Review of an antibody Fv against a tail fiber assembly protein

An arginine on a loop of the target, a tail fiber assembly protein, faces acidic side chains on the starting antibody. Beside it lies a patch of proline and aromatic residues. All structures and binding outcomes here are computer predictions, and none is measured.

Target: MNYFEATQSAYTRTPVRLPEWGDGKYVFWGTLNVPVVTTDESGVESESYEEYSGLCLSDGGGVSPYIATEEESISSDWSVI

Starting Fv: VH: QVQLQESGPGLVKPSETLSLTCTVSGFLSSNDFYHWVRQAPGKGLEWLGVIDVDGDTGYNTPFTSRLTISVDTSKNQFSLKLSSVTAADTAVYYCARDRYFQGLHWGQGTLVTVSS VL: EIVLTQSPDFQSVTPKEKVTITCRASQSVEGFRHWYQQKPDQSPKLLIKHVSTLVSGIPSRFSGSGSGTDFTLTINSLEAEDAATYYCQQLNVWTTTFGQGTKLEIK

The predicted pose of the binder on its target:
């Protein structure tokens, strides 16, 4: 399937991957709390979290927002898990 | 770490409905799938079904006529009802959570005995 | 649908020995493949996820691998606390199944 079809599959709860990826690497649609660092007037940093909803990548036990590379975005080799 | 805790009656009479609740110490998340699994004494694990926060379910085929799984996001709970029980339904019942397809994390389990 | 058959069902093992447990699917496996450890009177505990990834806190003597319809759990140097029942799992979005279990005991 192409990248557009893969993103629709992920949105409907079925994760997707490329054939060169291992069993632990896949894209899914999810919600993450992403850390946001802010600096006050005195230069003191503080950390808060913002909600991200969209494509997520699971890779080696880590989860992050997914941004396709150019190769990934034009690939027709996406498959469901 | 998030905790799951099963609660409900430990004794149920034959032909009645077994009813259990799982309380999640955090919040129920749209990333997660919430499972019920049981284990008869001395036997293996038997998957019963799964629910998400939208109330979409999947059931193990032998249970489709007797099993209902439900969710209450305002209470951070999901529940199991198994109707028309017999002695064969005596088991430890586990609730479990799967996050992002990373595998199940299990509650402590609760023994339910079906007996007169 | 998919049946997972573990081998062996039971094994009595001497400490420090290597143990291999095989899980075989009845047909080509979609979804995710995991291993669980269950000690007597305890809940199952996730041991290995996605065939070969050790869960944080699991000793490095445990490893997993898979090929085709088969995936395996290996304990390279068995310890006394590894006496438990081990279950393989195949996990899809709306369905899952477990192997029948493999009980390891210490000689």
């Amino acid at each position: 399937m192409n990248y557009f079809e893969a993103t629709q599959s992920a949105y409907t709860r079925t994760p997707v991957r490329l054939p060169e990826w291992g069993d632990g690497k896949y894209v899914f649609w999810g919600t993450l709390n992403v850390p946001v660092v802010t600096t006050d007037e005195s230069g003191v940093e503080s950390e808060s979290y913002e909600e991200y909803s969209g494509l997520c990548l699971s890779d080696g036990g880590g989860v992050s927002p997914y941004i396709a590379t150019e190769e990934e975005s034009i690939s027709s080799d996406w498959s469901v898990i | 770490q998030v905790q799951l805790q099963e609660s409900g009656p430990g004794l149920v009479k034959p032909s009645e409905t077994l009813s259990l609740t799982c309380t999640v110490s955090g919040f129920l998340s749209s990333n997660d799938f919430y499972h019920w699994v049981r284990q008869a004494p001395g036997k293996g694990l038997e998957w019963l079904g799964v629910i998400d926060v939208d109330g979409d379910t999947g059931y193990n085929t032998p249970f489709t006529s007797r099993l209902t799984i439900s969710v209450d996001t305002s209470k951070n709970q999901f529940s199991l009802k198994l109707s028309s029980v017999t002695a064969a339904d005596t088991a430890v019942y586990y609730c479990a959570r799967d996050r992002y397809f990373q595998g199940l994390h299990w509650g402590q389990g609760t023994l339910v005995t079906v007996s007169s | 649908e998919i049946v997972l058959t573990q081998s062996p069902d039971f094994q009595s093992v001497t400490p420090k020995e290597k143990v291999t447990i095989t899980c075989r699917a009845s047909q080509s496996v979609e979804g995710f493949r995991h291993w669980y450890q269950q000690k007597p009177d305890q809940s199952p505990k996730l041991l290995i996820k996605h065939v070969s990834t050790l869960v944080s806190g699991i000793p490095s003597r445990f490893s997993g691998s898979g090929s085709g319809t088969d995936f395996t759990l290996t304990i390279n140097s068995l310890e006394a606390e590894d006496a438990a029942t081990y279950y393989c799992q195949q996990l899809n979005v709306w369905t899952t199944t477990f192997g029948q279990g493999t009980k390891l005991e210490i000689k």

Numbering is sequential along each chain. Initially, heavy-chain Asp52 and Asp54 pair with that arginine, target Arg13, while CDR-H3, CDR-L1 and CDR-L2 surround target Tyr26. Each candidate is built on, and compared with, the best design so far, called the reference.

Heavy-chain p.Asp52Ile and light-chain p.Phe32Tyr, placed in the reference, shift predicted binding very unfavorably. Asp52 forms a salt bridge with target Arg13, and Phe32 rests against target Pro15, Tyr26 and Ile81. The candidate cannot be placed reliably; the lost charge or the added hydroxyl could be responsible.

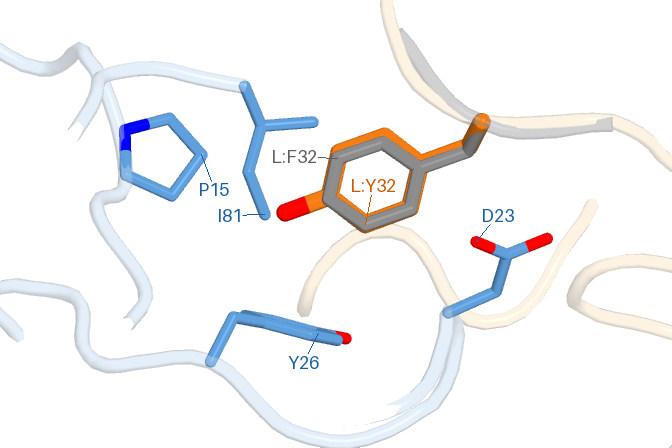
Light-chain p.Phe32Tyr overlaid on the reference pose, with the old side chain gray, the new one orange, and target Pro15, Asp23, Tyr26 and Ile81 blue. Dashes in these pictures mark polar contacts in a single prediction; the discussion ignores those that don't recur across predictions.

The candidate with heavy-chain p.Tyr100Glu and light-chain p.Phe32Tyr shows a large predicted affinity loss. Tyr100 hydrogen-bonds through its backbone to target Tyr26 and covers target Phe28, Leu32 and Val63. The new contacts are uncertain. Tyr32 recurs here, making it suspect, though it is not isolated.

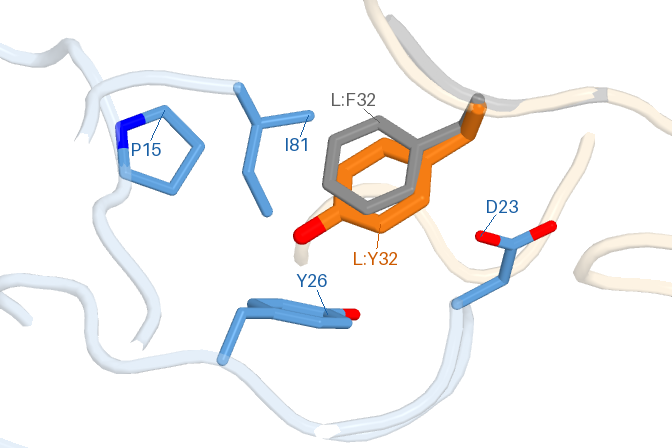
Light-chain p.Phe32Tyr overlaid near target Pro15, Asp23, Tyr26 and Ile81.

If the binder takes on light-chain p.Phe32Asp and p.Val51Gln, its engagement is expected to be severely impaired. No dependable structure results. Aspartate plausibly suits Phe32's nonpolar surroundings poorly, but Val51's contact with target Asp23 may also suffer.

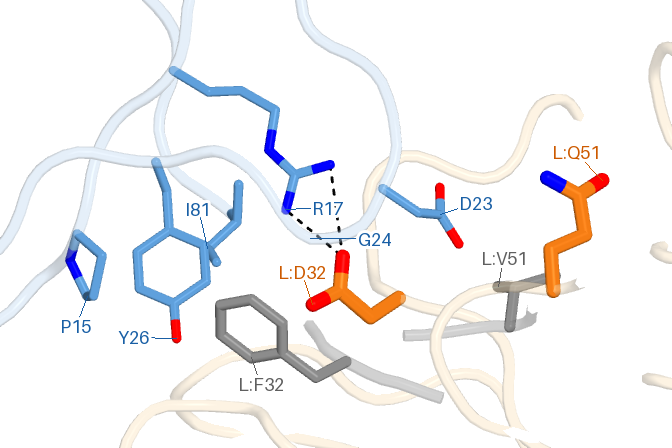
Light-chain p.Phe32Asp and p.Val51Gln with target Pro15, Arg17, Asp23, Gly24, Tyr26 and Ile81.

With heavy-chain p.Asn31Ser and light-chain p.Arg33Lys, modelled binding weakens sharply. Asn31 hydrogen-bonds to the backbone of target Thr31, and Arg33 forms a salt bridge with target Asp23. Both replacements are shorter and may not reach, although the candidate's geometry is unresolved.

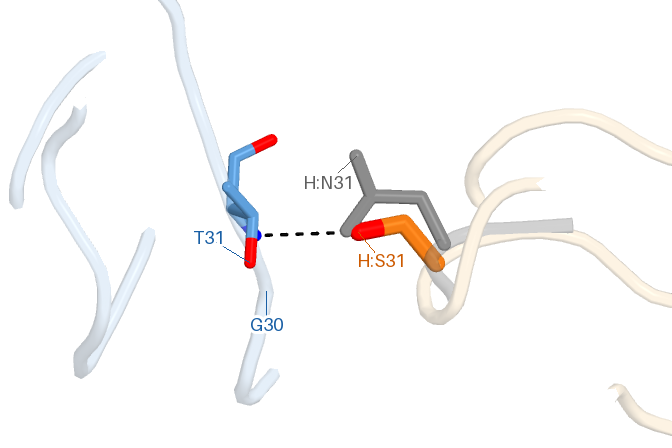
Heavy-chain p.Asn31Ser with target Gly30 and Thr31.

Owing to light-chain p.Val93Gln, the predicted complex weakens greatly. Val93, in CDR-L3, lies against target Arg13. A longer polar side chain seems unwelcome in this setting, but there is no trustworthy pose to show why.

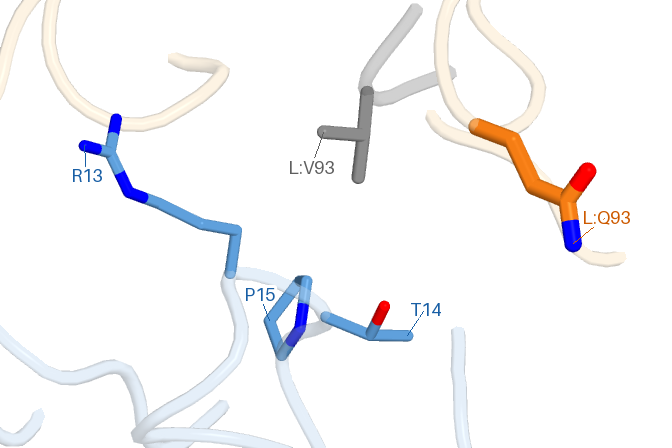
Light-chain p.Val93Gln overlaid near target Arg13, Thr14 and Pro15.

Computed against the reference, light-chain p.Gly31Ile with p.Thr96Ser is negative for binding. Gly31 in CDR-L1 grazes target Ile81, while Thr96 in CDR-L3 has no lasting target contact. Added bulk at 31 is a possible cause, though the new arrangement is uncertain.

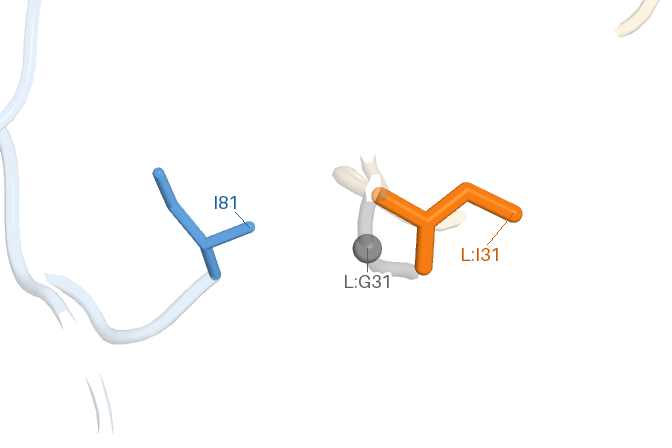
Light-chain p.Gly31Ile with target Ile81.

Heavy-chain p.Asp52Gln leaves predicted binding about where it was. In CDR-H2, the salt bridge to target Arg13 gives way to hydrogen bonding and packing with the same residue, suggesting that a neutral polar partner can suffice. The reference keeps Asp52.

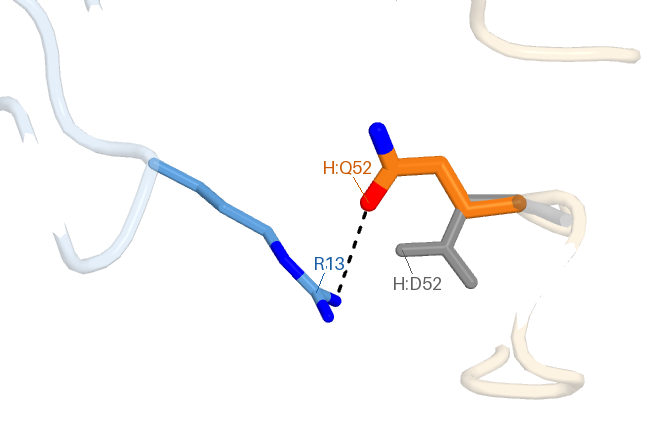
Heavy-chain p.Asp52Gln with target Arg13.

Light-chain p.Thr53Gln yields a predicted affinity gain. Thr53 in CDR-L2 makes no consistent contact, whereas the longer glutamine brushes target Gly24 and Gly60. Such faint contacts explain the gain only partly. This candidate becomes the reference.

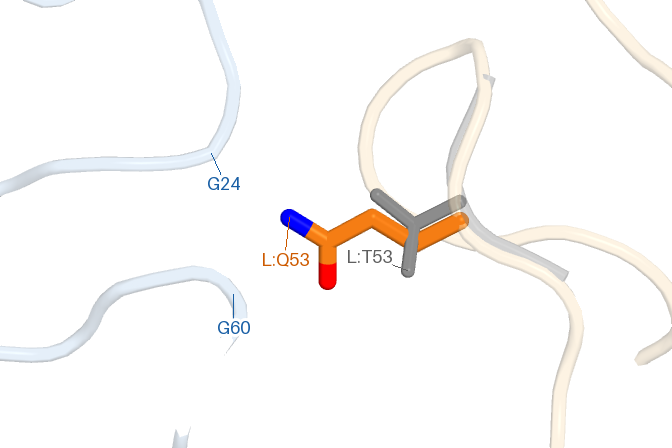
Light-chain p.Thr53Gln with target Gly24 and Gly60.

If the binder adopts light-chain p.Gly31Ile and p.Gln53Arg, its engagement is predicted to be badly impaired. Both edits enlarge residues at the rim, near target Ile81 and target Gly24 and Gly60 respectively. Crowding or the new charge might be responsible; no reliable placement emerges.

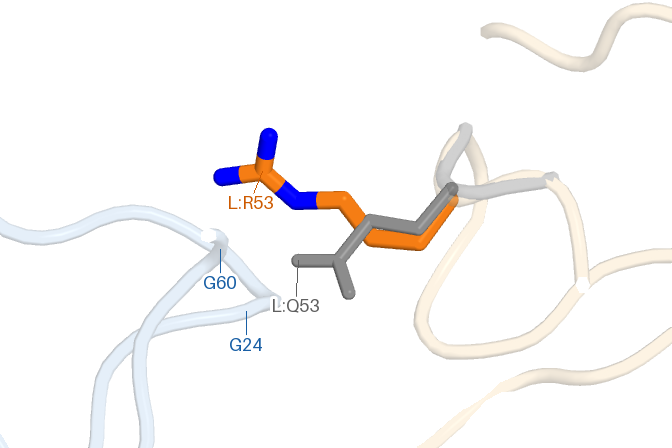
Light-chain p.Gln53Arg overlaid near target Gly24 and Gly60.

With light-chain p.Val93Gln, now alongside Gln53, predicted binding weakens steeply. Valine contacts target Thr14 in this reference, and the glutamine candidate has no clear pose. Gln53 evidently does not rescue the edit.

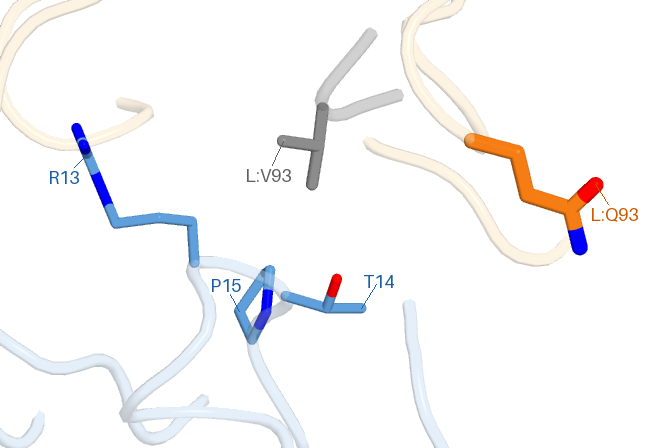
Light-chain p.Val93Gln overlaid near target Arg13, Thr14 and Pro15.

Owing to heavy-chain p.Tyr100Glu and p.Phe101Tyr, the modelled complex strengthens. Glu100 keeps the backbone hydrogen bond to target Tyr26 and the packing against target Phe28, but gives up target Val63. Tyr101 retains target Pro15 and Tyr26 and adds Phe28.

Elsewhere, heavy-chain Asn31 meets target Gly30, light-chain Gly31 bonds backbone to backbone with target Ile81, and a hydrogen bond from light-chain Ser52 to target Asp23 appears as the light-chain Arg33 salt bridge goes. The benefit may come from this wider resettling. Both edits enter the reference.

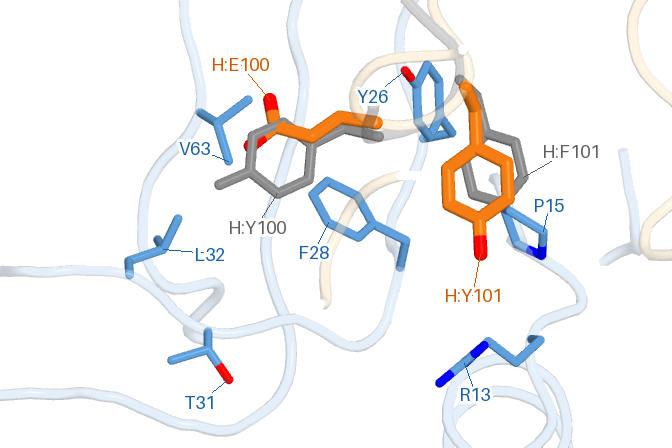
Heavy-chain p.Tyr100Glu and p.Phe101Tyr with target Arg13, Pro15, Tyr26, Phe28, Thr31, Leu32 and Val63.

Heavy-chain p.Asn31Asp with p.Asp52Gly computes as strongly negative for binding. The first puts a charge where Asn31 meets target Gly30 and Thr31; the second removes a partner of target Arg13. Unlike glutamine, glycine offers no substitute side chain, but without a settled pose either edit could be at fault.

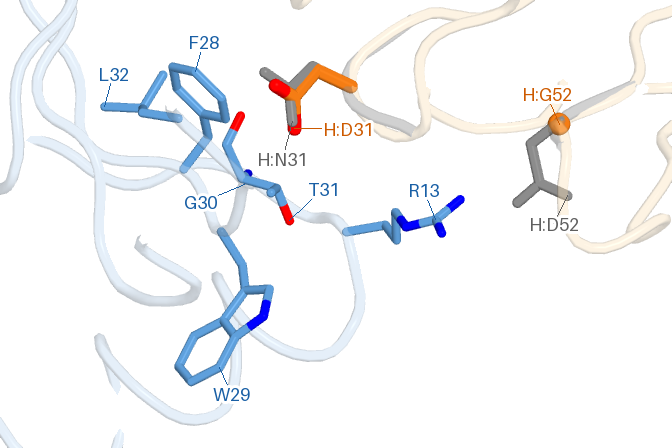
Heavy-chain p.Asn31Asp and p.Asp52Gly overlaid near target Arg13, Phe28, Trp29, Gly30, Thr31 and Leu32.

Light-chain p.Phe32Met and p.His50Val shift predicted binding far downward. Both original rings touch target Tyr26, with Phe32 also on target Pro15 and Ile81 and His50 on target Gly24. Losing these flat surfaces may loosen the fit, though the new contacts are unknown.

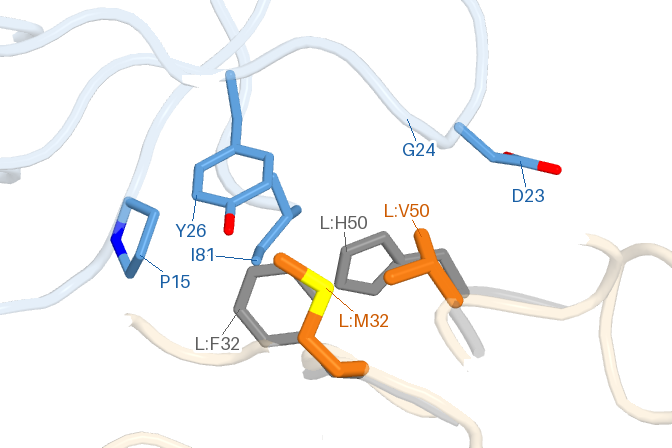
Light-chain p.Phe32Met and p.His50Val with target Pro15, Asp23, Gly24, Tyr26 and Ile81.

Light-chain p.Gly31Ile alone gives a predicted affinity loss. The backbone hydrogen bond with target Ile81 fades to a glancing contact. Light-chain Glu30 gains a salt bridge with target Arg17, but heavy-chain Asn31 leaves target Gly30 and light-chain Ser52 releases target Asp23. Glycine probably permits a closer backbone approach than a branched residue does.

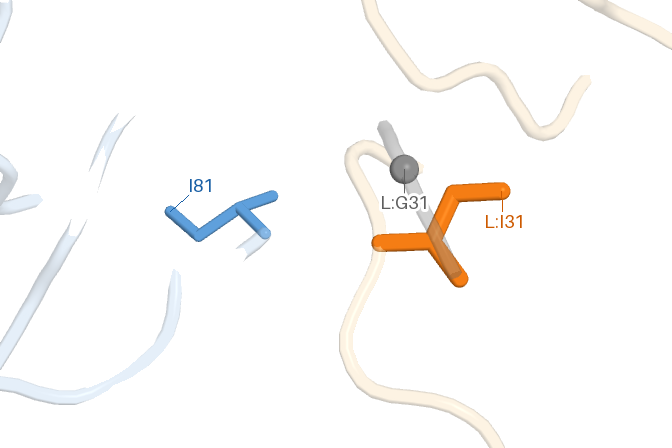
Light-chain p.Gly31Ile with target Ile81.

If the binder takes on light-chain p.His50Ile, its engagement is expected to be impaired. Histidine lies against target Gly24 and Tyr26, whereas isoleucine reaches only target Asp23, presumably a poor partner for a hydrocarbon side chain.

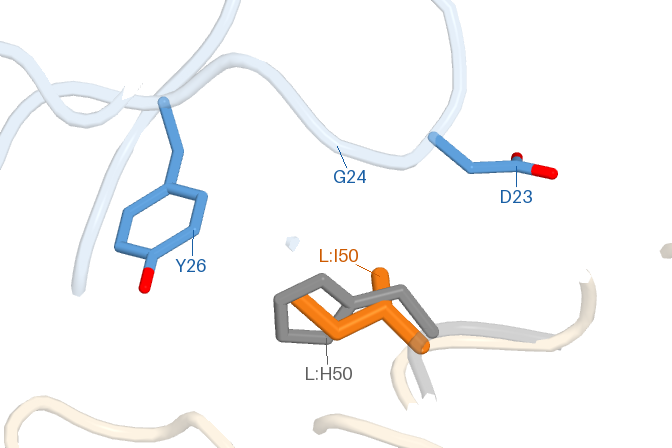
Light-chain p.His50Ile with target Asp23, Gly24 and Tyr26.

With light-chain p.His50Tyr, computed binding weakens greatly. Tyrosine touches target Asp23, Gly24 and Tyr26 and hydrogen-bonds to the last. However, heavy-chain Gln102 loses its hydrogen bonds to target Tyr26 and Ser58, as does light-chain Ser52 to target Asp23. The larger ring seems to disrupt more than it adds.

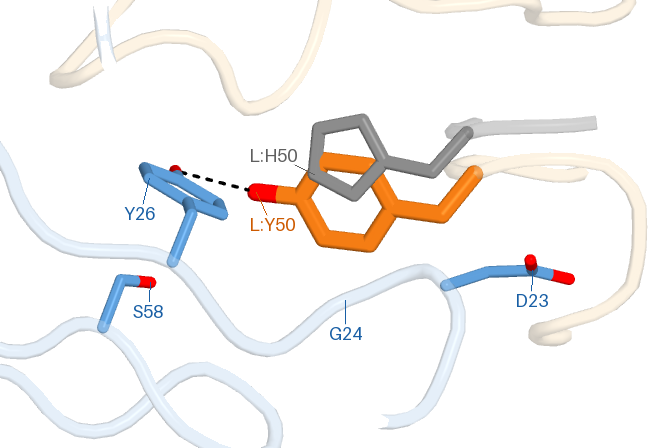
Light-chain p.His50Tyr with target Asp23, Gly24, Tyr26 and Ser58.

Owing to heavy-chain p.Tyr101Phe and light-chain p.Val93Gln, the predicted complex strengthens. Phe101 keeps target Pro15, Tyr26 and Phe28, so the hydroxyl looks dispensable. Position 93 moves from target Arg13 to Val80 and takes over the backbone bond with target Ile81 from light-chain Gly31. Light-chain Glu30 and Gly31 now engage target Arg17, and light-chain Arg33 regains target Asp23 as Ser52 lets go.

Both edits are carried forward. This sequence differs from the earlier candidate with light-chain Gln53 and Gln93 only by heavy-chain Glu100, which suggests that Glu100 allows Gln93 to fit.

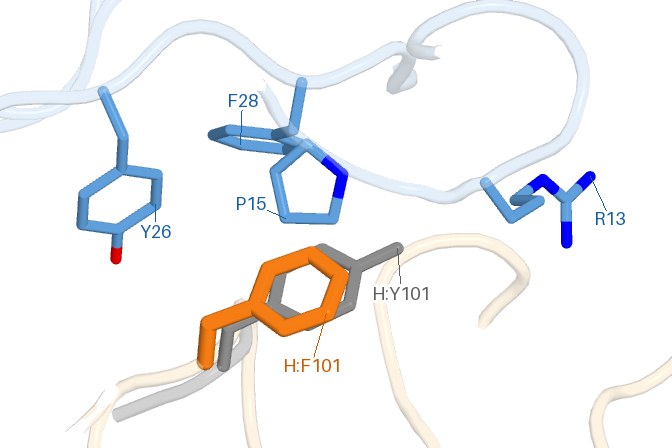
Heavy-chain p.Tyr101Phe with target Arg13, Pro15, Tyr26 and Phe28.

Computed against the reference, heavy-chain p.Ser30Arg with p.Glu100Tyr is heavily negative for binding. Ser30 and Glu100 make backbone hydrogen bonds to target Arg13 and Tyr26 respectively; their replacements cannot be located with confidence. Arginine may repel target Arg13, and Tyr100 restores a pairing with light-chain Gln93 that has already fared poorly.

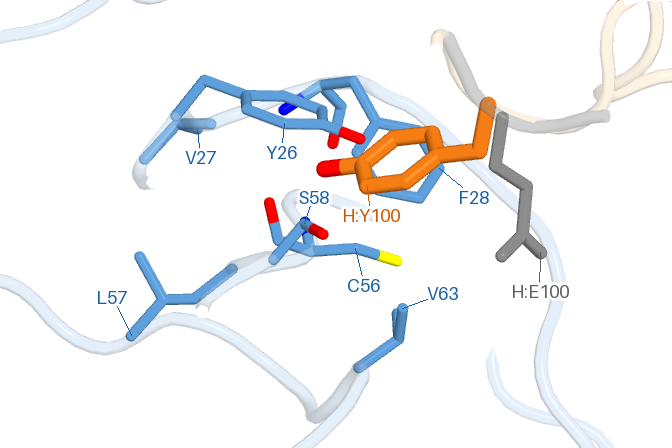
Heavy-chain p.Glu100Tyr overlaid near target Tyr26, Val27, Phe28, Cys56, Leu57, Ser58 and Val63.

The best design carries heavy-chain p.Tyr100Glu and light-chain p.Thr53Gln and p.Val93Gln. Its interface is confidently modelled, and its predicted binding is far better than that of the start.

Final Fv: VH: QVQLQESGPGLVKPSETLSLTCTVSGFLSSNDFYHWVRQAPGKGLEWLGVIDVDGDTGYNTPFTSRLTISVDTSKNQFSLKLSSVTAADTAVYYCARDREFQGLHWGQGTLVTVSS VL: EIVLTQSPDFQSVTPKEKVTITCRASQSVEGFRHWYQQKPDQSPKLLIKHVSQLVSGIPSRFSGSGSGTDFTLTINSLEAEDAATYYCQQLNQWTTTFGQGTKLEIK

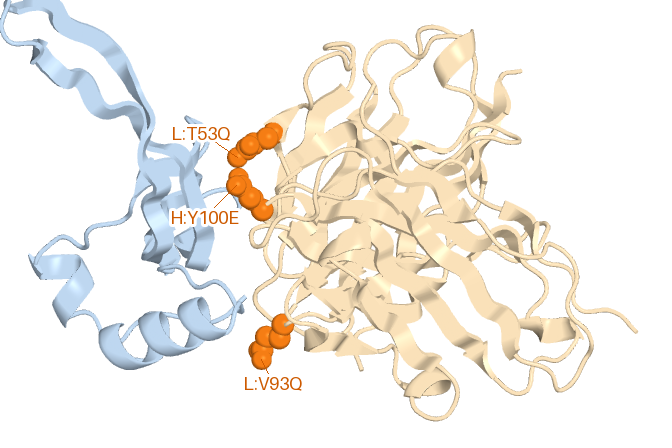
The whole final complex, with the target pale blue, the binder pale orange and side chains that differ from the start as orange spheres.

The predictions favor rings around target Pro15 and Tyr26: phenylalanine or tyrosine at heavy-chain 101, with light-chain Phe32 and His50, leaving heavy-chain Gln102 free to hydrogen-bond to target Tyr26 and Ser58. At target Arg13 they favor heavy-chain Asp54 with aspartate or glutamine at 52, flanked by heavy-chain Phe33 and light-chain Trp94. Around the rim, heavy-chain Asn31 holds target Thr31, light-chain Glu30 and Arg33 complement target Arg17 and Asp23, and glutamine suits light-chain 53. Light-chain Gln93, at target Val80 and Ile81, is favored only alongside heavy-chain Glu100.

They argue against isoleucine at light-chain 31, isoleucine or tyrosine at light-chain 50, and light-chain Gln93 with heavy-chain Tyr100. Replacing light-chain Phe32 or heavy-chain Asn31, or removing polarity at heavy-chain 52, also looks risky, although that evidence comes only from paired edits.